The target is ribosomal-protein-serine acetyltransferase.

Target sequence: MTETIKVSESLELHAVAENHVKPLYQLICKNKTWLQQSLNWPQFVQSEEDTRKTVQGNVMLHQRGYAKMFMIFKEDELIGVISFNRIEPLNKTAEIGYWLDESHQGQGIISQALQALIHHYAQSGELRRFVIKCRVDNPQSNQVALRNGFILEGCLKQAEFLNDAYDDVNLYARIIDSQ

Starting nanobody, numbered sequentially along its chain: QVQLQESGGGLVAAGGSLRLSCAASGNTDSIFLMGWYRQAPGKERELVASIFLDGGALYADSVKGRFTISRDNAKNTVYLAMASLKPEDTAVYYCAAADRVGFFFFPYFPHSYQYWGQGTQVTVSS

Computed backbone of the complex, before any changes:
């Protein structure tokens, strides 16, 4: 049975699995130009095999708990990804990454997915500190963090290389104490 | 900030054995994978073996059955036991560690690893 986290009546998070390779590759290709505005990796996805390797690597990590990768499903359609890209087990801390299909923007989907994800892991006591890093000049990502109760903790100067430039990154965190 | 320190390289006759060690220090809490790469003159750096925290190991086909990777989690140290060494195994051996998922993650890609040692020379004479 695929690990799932219910988000709403129409939204679920599904743990990364082999059968996600083709729909994920197709979604990346559909959104490549949009994603490249804020992410440094879409240009390197040149074939379904590149996506297969990414999926296989993340299945290995997810099963072991060293990282987590969830597909965001609206009903039966894969529309995005939300993940813990780095986990510090002793500090009960995780860094969150996500992206969403351009045609599904503006519907509160990332906020709902984010809330479901962080509360799922906070309720179990596994994690308590959640981190989002986003470019200073990406207003959508900064608003997602702020709207979801994340607090700006600092600005990391020239911390991300994107589109031939080094850019500043805001570091946001949310602490959820269990029960 | 993670530092990796290799040791155990040297000169050995064909058919001989060596044991490499790599100790990790610094902020190691997030490290989930450590391993060994090697680079021969004029060739690209290639995976030799990697091992997850839980002991799951991966090997290049060229070293299967001859090399064994292991780890001591209490010491944050990985070991590469190399047996039945061949002149083709001559290379600089680099320790590598991963503590996050970048734009790709696949254990055979060098870009999946964020930290690298300075390397230790292994020379196998015929």
């Amino acid at each position: 049975m695929t690990e799932t986290i219910k988000v709403s009546e129409s939204l679920e998070l599904h743990a990364v699995a082999e059968n996600h390779v083709k729909p994920l590759y197709q979604l990346i290709c559909k959104n490549k130009t949009w994603l490249q505005q804020s992410l440094n990796w879409p240009q390197f996805v040149q074939s379904e095999e590149d996506t297969r390797k990414t999926v296989q690597g993340n299945v290995m990590l997810h099963q072991r708990g060293y990282a987590k990768m969830f597909m965001i499903f609206k009903e039966d359609e894969l529309i995005g990804v939300i993940s813990f890209n780095r986990i510090e087990p002793l500090n009960k801390t995780a860094e969150i990454g996500y992206w969403l299909d351009e045609s599904h923007q503006g519907q509160g989907i990332i906020s709902q997915a984010l809330q479901a994800l962080i509360h799922h892991y906070a309720q179990s006591g596994e994690l308590r500190r959640f981190v989002i890093k986003c470019r200073v000049d990406n207003p959508q990502s900064n608003q997602v963090a702020l709207r979801n109760g994340f607090i700006l903790e600092g600005c990391l100067k020239q911390a991300e290389f994107l589109n031939d430039a080094y850019d500043d990154v805001n570091l946001y965190a949310r602490i959820i104490d269990s029960q | 900030q993670v530092q990796l320190q290799e040791s155990g390289g040297g000169l050995v006759a064909a058919g001989g054995s060596l044991r490499l060690s790599c100790a990790a220090s610094g902020n190691t809490d997030s490290i989930f994978l450590m391993g060994w790469y090697r680079q021969a003159p004029g060739k690209e750096r290639e995976l030799v073996a990697s091992i997850f925290l839980d002991g799951g190991a991966l090997y290049a086909d060229s070293v299967k059955g001859r090399f064994t990777i292991s780890r001591d989690n209490a010491k944050n140290t990985v070991y590469l036991a190399m047996a039945s060494l061949k002149p083709e195994d001559t290379a600089v051996y680099y320790c590598a560690a991963a503590d996050r998922v970048g734009f790709f993650f696949f254990p055979y890609f060098p870009h999946s690893y964020q930290y690298w040692g300075q390397g230790t020379q292994v020379t196998v004479s015929s």

All structures here are computed, and every change in binding is a model's assessment of the predicted interface rather than a measurement.

## Round 1

F103->Q + F104->Y alters CDR3, where F103 rests against target W41 and F44, and F104 against target F44, V45 and D50. Scoring the pair suggests poorer binding than the starting design, which remains the baseline. The binder shifts, Q103 makes only glancing contacts, and Y104 moves to target W41 and T54. Losing the aromatic packing around target F44 at both positions may be the cost.

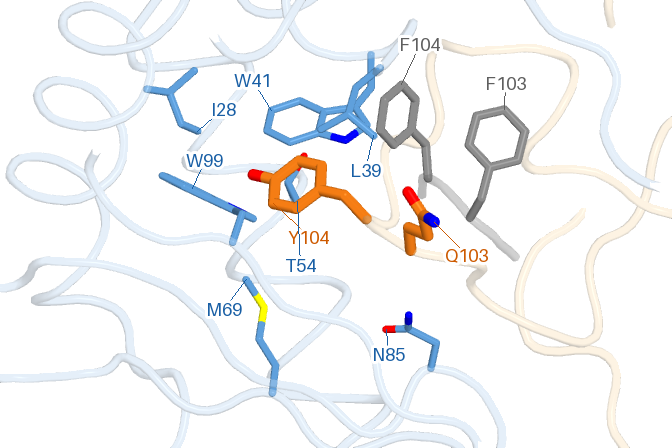
F103->Q + F104->Y near target W41, T54 and W99, with the old binder laid onto the new pose; old side chains are gray, new ones orange and target residues blue. In every panel, a dashed line is a polar contact in that particular model; only those that persist from model to model count as bonds in the text.

## Round 2

D54->Y + F105->V replaces a CDR2 aspartate that forms a salt bridge with target R64 and a CDR3 ring lying against target G57 and L61. In this binder, the pair sharply reduces predicted binding, and no reliable placement emerges. Tyrosine cannot supply the charge, and valine probably covers less of the surface that glycine leaves open.

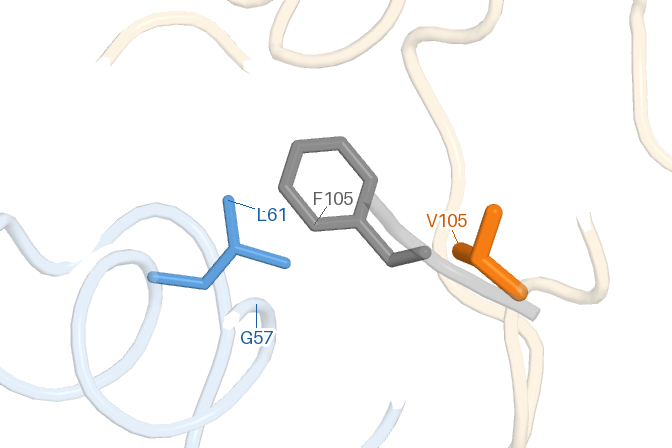
F105->V with target G57 and L61.

## Round 3

In S30->K + R100->N, CDR1's S30 touches target R86 and hydrogen-bonds to the target's I87 backbone, while CDR3's R100 lies against R86 despite their shared charge. The pair is likely a setback for predicted binding. N100 only grazes R86, and K30 brings a new positive charge beside it, plausibly trading one repulsion for another. The binder slides, and its D29 leaves target E88 and L90.

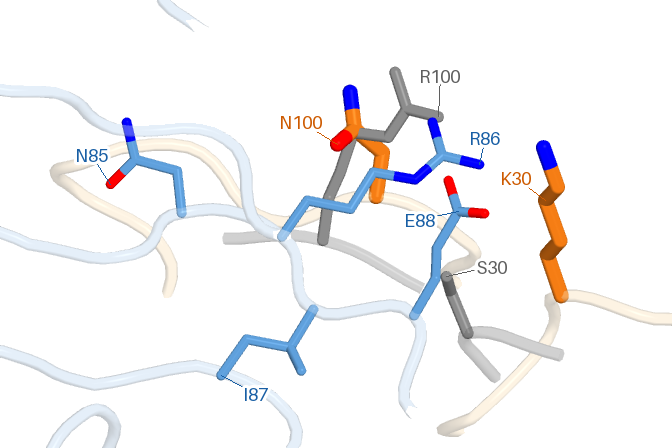
S30->K + R100->N near target R86, I87 and E88.

## Round 4

F32->E + R100->I changes the same arginine and a CDR1 ring nestled against target L61 and Y66. Predicted binding strength seems far lower than for the baseline, and the model cannot settle on a complex. A carboxylate should suit that nonpolar patch poorly, though the isoleucine may contribute too.

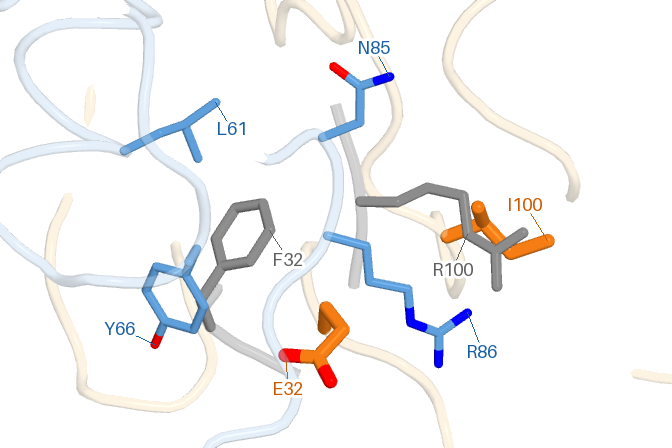
F32->E + R100->I with target L61, Y66, N85 and R86.

## Round 5

F32->L + F103->T removes the rings that meet target L61 and Y66, and target W41 and F44, respectively. Carrying both, the binder is expected to attach much less firmly. Its position is too uncertain to read contacts from. Leucine keeps the hydrophobicity at 32 but loses the flat face, and threonine may be too short at 103.

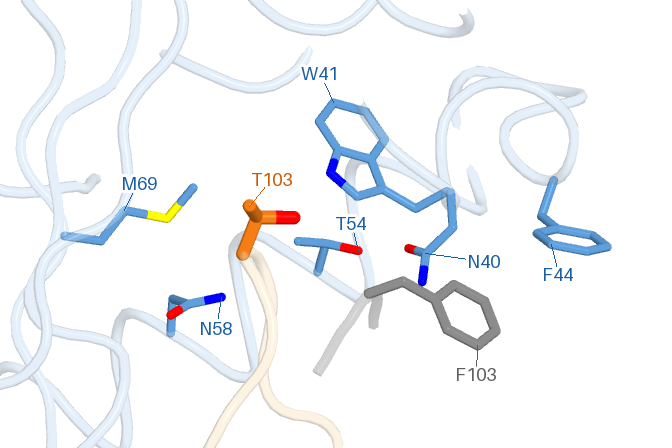
F103->T near target W41 and F44, with the variant laid onto the earlier design's pose.

## Round 6

S30->M + F104->V changes the serine beside target R86 and I87 and the ring on target F44, V45 and D50. Versus the baseline, the variant is predicted to bind worse. M30 lies along target R86 and E88, but neighbouring D29 loses its hold on target E88 and L90. V104 reaches only target W41. Methionine may crowd CDR1, and valine probably cannot span the ring's patch.

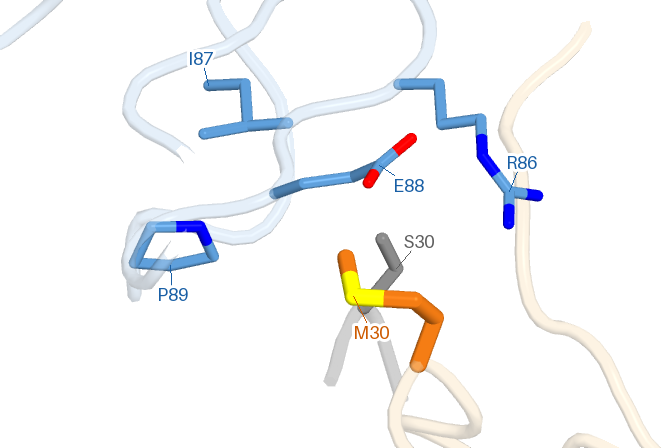
S30->M near target R86 and E88.

## Round 7

S30->A + F106->W revisits that serine and enlarges a CDR3 ring that leans on target K53. Scoring the pair suggests better binding, and it becomes the baseline. A30 fits against target R86 and E88 without dislodging D29, so a small residue may suit this spot better than lysine or methionine. W106 spreads over target Q56, G57 and M60, plausibly covering more helix surface. The two contributions cannot be separated.

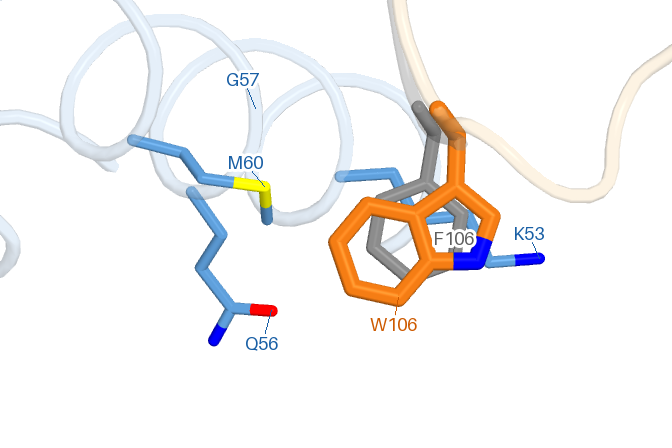
F106->W with target K53, Q56, G57 and M60.

## Round 8

F32->L + D54->G changes the ring on target L61 and Y66 and the aspartate paired with target R64. In this binder, the mutations greatly reduce predicted binding, leaving no dependable docked structure. Both residues normally engage target Y66, D54 through its backbone, so the pair probably weakens one patch from two sides.

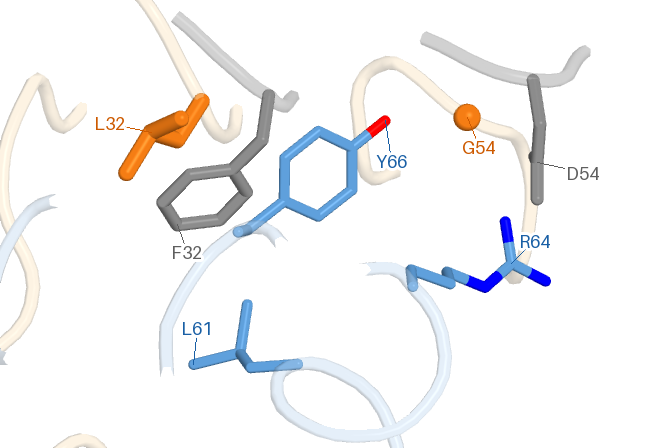
F32->L + D54->G with target L61, R64 and Y66.

## Round 9

D99->E + F105->R lengthens the CDR3 acid that pairs with target R86 and puts a charge in place of the ring on target G57 and L61. This is likely a major setback for predicted binding. The binder moves, E99 finds no lasting partner, and R105 merely brushes L61. The salt bridge may depend on side-chain length as well as charge, and arginine seems ill suited to a nonpolar surface.

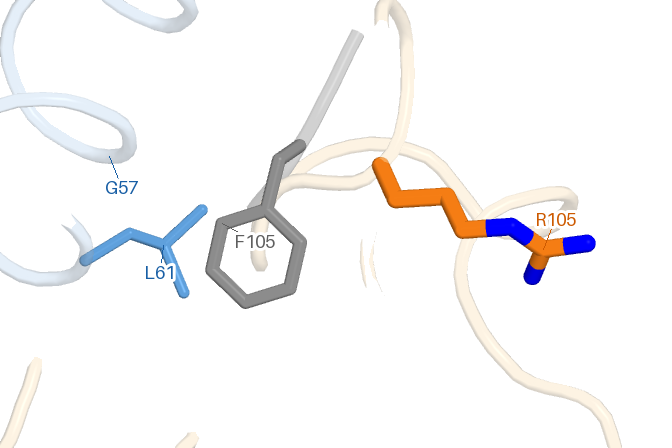
F105->R with target G57 and L61.

## Round 10

Next is D29->G + R100->M. In the baseline, CDR1's D29 touches target E88, P89 and L90 and hydrogen-bonds to the backbone of target L90 and N91. R100 sits against target R86 and forms a salt bridge with target E95. Predicted binding strength seems lower than for the baseline. M100 makes contact with target N85 and R86, but G29 only skims the target loop. Those lost hydrogen bonds may outweigh any relief from the like charge of E88.

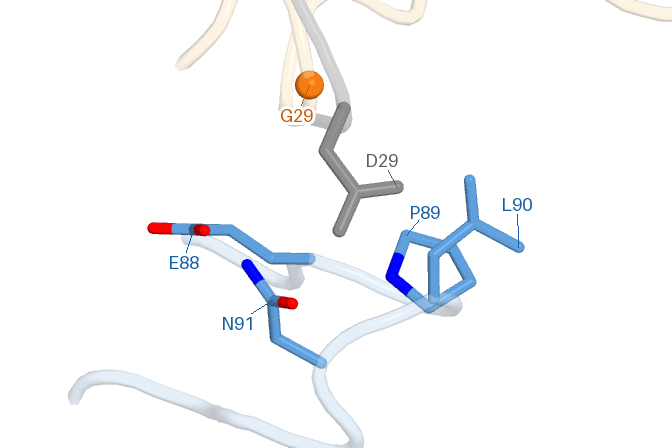
D29->G beside target E88, P89, L90 and N91.

## Round 11

D29->N + L53->I neutralizes that aspartate and reshapes a CDR2 leucine resting on target Y66. Carrying both, the binder is expected to attach less firmly. N29 keeps the hydrogen bond to target L90 but not the one to N91, and I53 still meets Y66. A carboxylate may accept backbone hydrogen bonds better than an amide, although such small contact changes do not clearly explain the result.

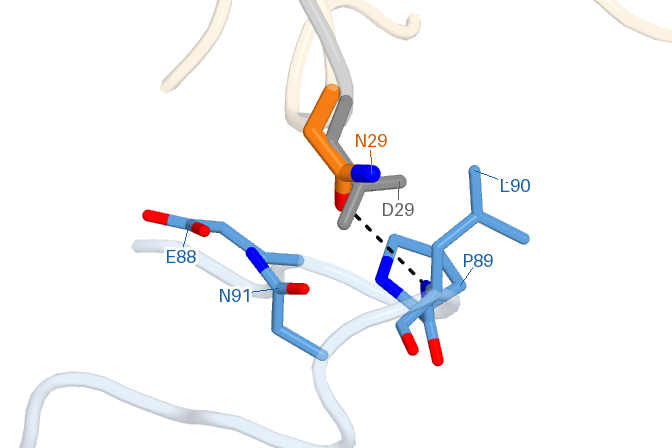
D29->N with target E88, L90 and N91.

## Round 12

R100->F + G102->D replaces the arginine near target R86, E95 and K133, along with a CDR3 glycine that has no consistent contact. Versus the baseline, the variant is predicted to bind better, and it is carried forward. F100 lies against target N85 and R86, D102 grazes target W41, and the binder's F103 gains contacts with target M69, W99 and N58. Removing a positive charge may help, but asparagine, isoleucine and methionine did that too in pairs that scored worse. The ring, D102 or the resettled loop could be what matters.

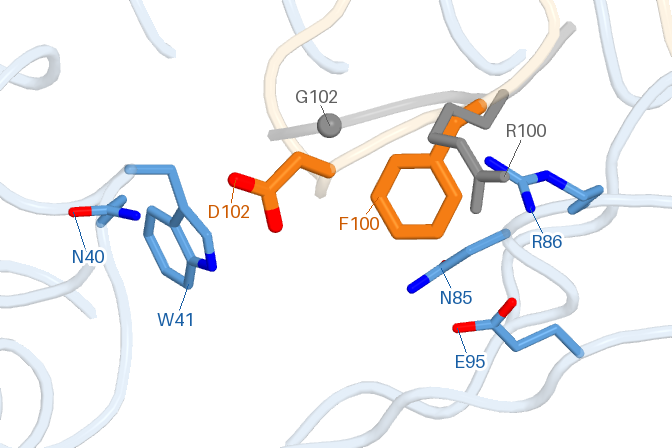
R100->F + G102->D near target W41, N85, R86 and E95.

## Round 13

L53->I + P107->D changes the leucine on target Y66 and a CDR3 proline that touches target M60. Scoring the pair suggests far poorer binding, with no trustworthy pose. I53 kept its contact in round 11, so suspicion falls more on D107, which puts a charge near methionine and removes proline's restraint on the loop.

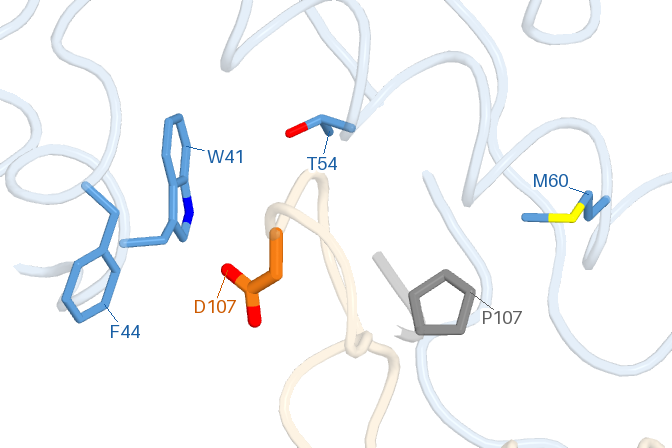
P107->D near target M60, with the variant laid onto the earlier design's pose.

## Round 14

F103->L + F105->S shrinks two CDR3 rings. F103 now sits among target L24, I28, W41, T54, M69 and W99, while F105 covers target G57 and L61. In this binder, the pair strongly reduces predicted binding. The complex rearranges, with L103 moving toward target A67 and N85 and S105 only faintly meeting target W41 and T54. Every replacement of F105 so far accompanies a large drop, suggesting that its ring helps seat the loop.

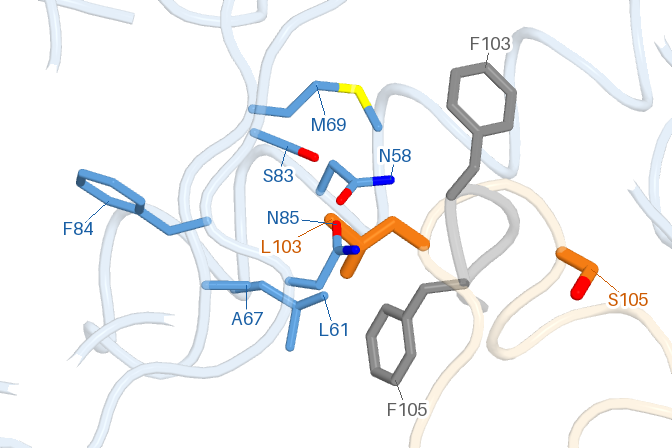
F103->L + F105->S near target N58, L61, M69 and N85.

## Round 15

F32->M + L53->D alters both hydrophobic side chains against target Y66, with F32 also touching target L61. This is likely a severe setback for predicted binding. M32 keeps Y66 but loses L61, D53 exchanges nonpolar contact for a hydrogen bond to Y66, and the binder slips. That bond seems a poor substitute for hydrophobic cover around the tyrosine.

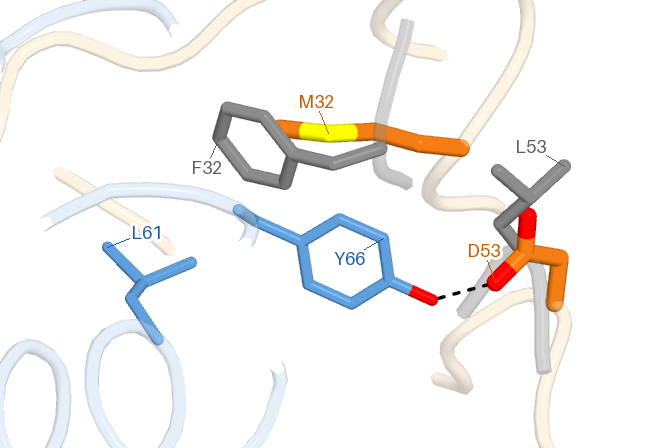
F32->M + L53->D with target L61 and Y66.

## Round 16

L53->T + P107->L again changes the residues touching target Y66 and M60. Predicted binding strength seems much lower than for the baseline. The binder docks differently, with T53 hydrogen-bonding to target Y66 and L107 landing on target M69 and N85. Since a hydrophobic replacement fares poorly as well as a charged one, proline's effect on loop shape may matter, though position 53 changes in both cases.

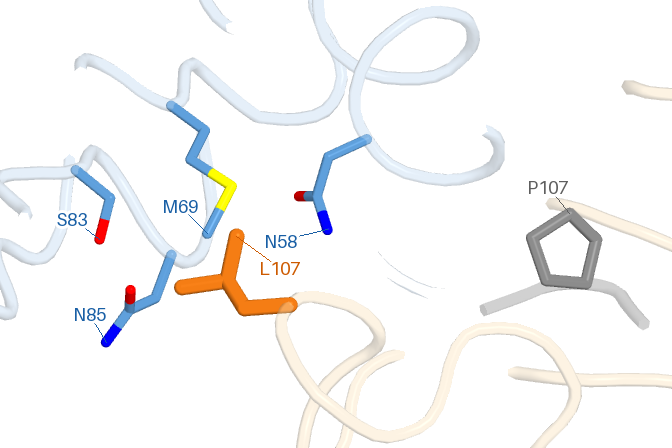
P107->L near target N58, M69 and N85, with the old binder laid onto the new pose.

## Round 17

V101->A + F103->Q trims a CDR3 valine that touches target L61 and shares a backbone hydrogen bond with target N85, and replaces the ring lying by target W41, M69 and W99. Carrying both, the binder is expected to attach more firmly, and this variant becomes the baseline. A101 keeps the backbone bond. Q103 fits among target W41, M69, V81 and W99, hydrogen-bonding to W99 and, through its backbone, to target T54. The binder's F104 regains target F44.

Glutamine seems to offer both reach and a polar tip for this pocket. The same mutation belonged to a poorer pair in round 1, so its value probably depends on its neighbours, perhaps the retained F104 or the changes at 100 to 102.

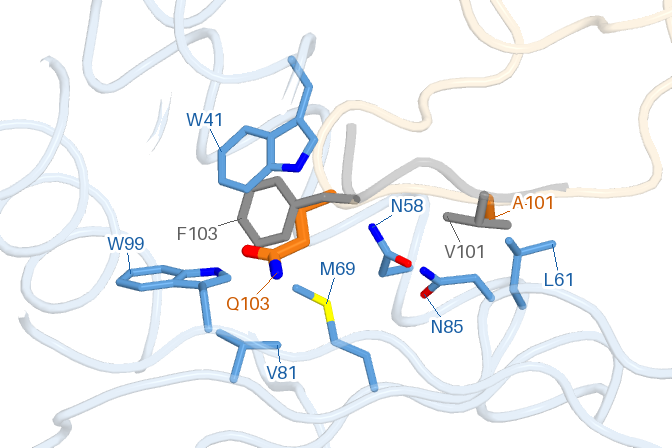
V101->A + F103->Q with target W41, M69, V81, N85 and W99.

## What the predictions favor

The best design carries S30->A + R100->F + V101->A + G102->D + F103->Q + F106->W. It has a confidently modelled interface and is predicted to bind far better than the start.

Final sequence: QVQLQESGGGLVAAGGSLRLSCAASGNTDAIFLMGWYRQAPGKERELVASIFLDGGALYADSVKGRFTISRDNAKNTVYLAMASLKPEDTAVYYCAAADFADQFFWPYFPHSYQYWGQGTQVTVSS

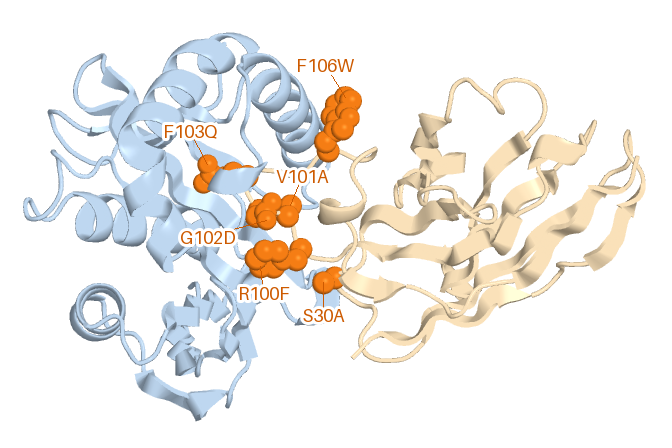
The whole final complex, with the target pale blue, the binder pale orange and side chains that differ from the start shown as orange spheres.

Mutations always come in pairs, so preferences at single positions are inferences. The predictions favor hydrophobic cover over the target's G57, L61 and Y66, supplied by the binder's F32, F52, L53 and F105. They also favor phenylalanine at binder position 104 against target F44 and V45, and tryptophan at 106 along the helix near target Q56 and G57.

The favored polar anchors are binder aspartates: D54 for target R64, D99 for target R86, and D29 for the backbone of target L90 and N91. Near target N85 and R86, the best design has small residues at 30 and 101 and an uncharged ring at 100. With these and D102 in place, glutamine at 103 suits the pocket beside target W41 and W99.

The predictions argue against losing the binder's rings at 32 and 105, putting polar residues at 53 or long ones at 30, altering the anchoring aspartates even conservatively, and replacing P107, which may matter mainly for the shape of CDR3.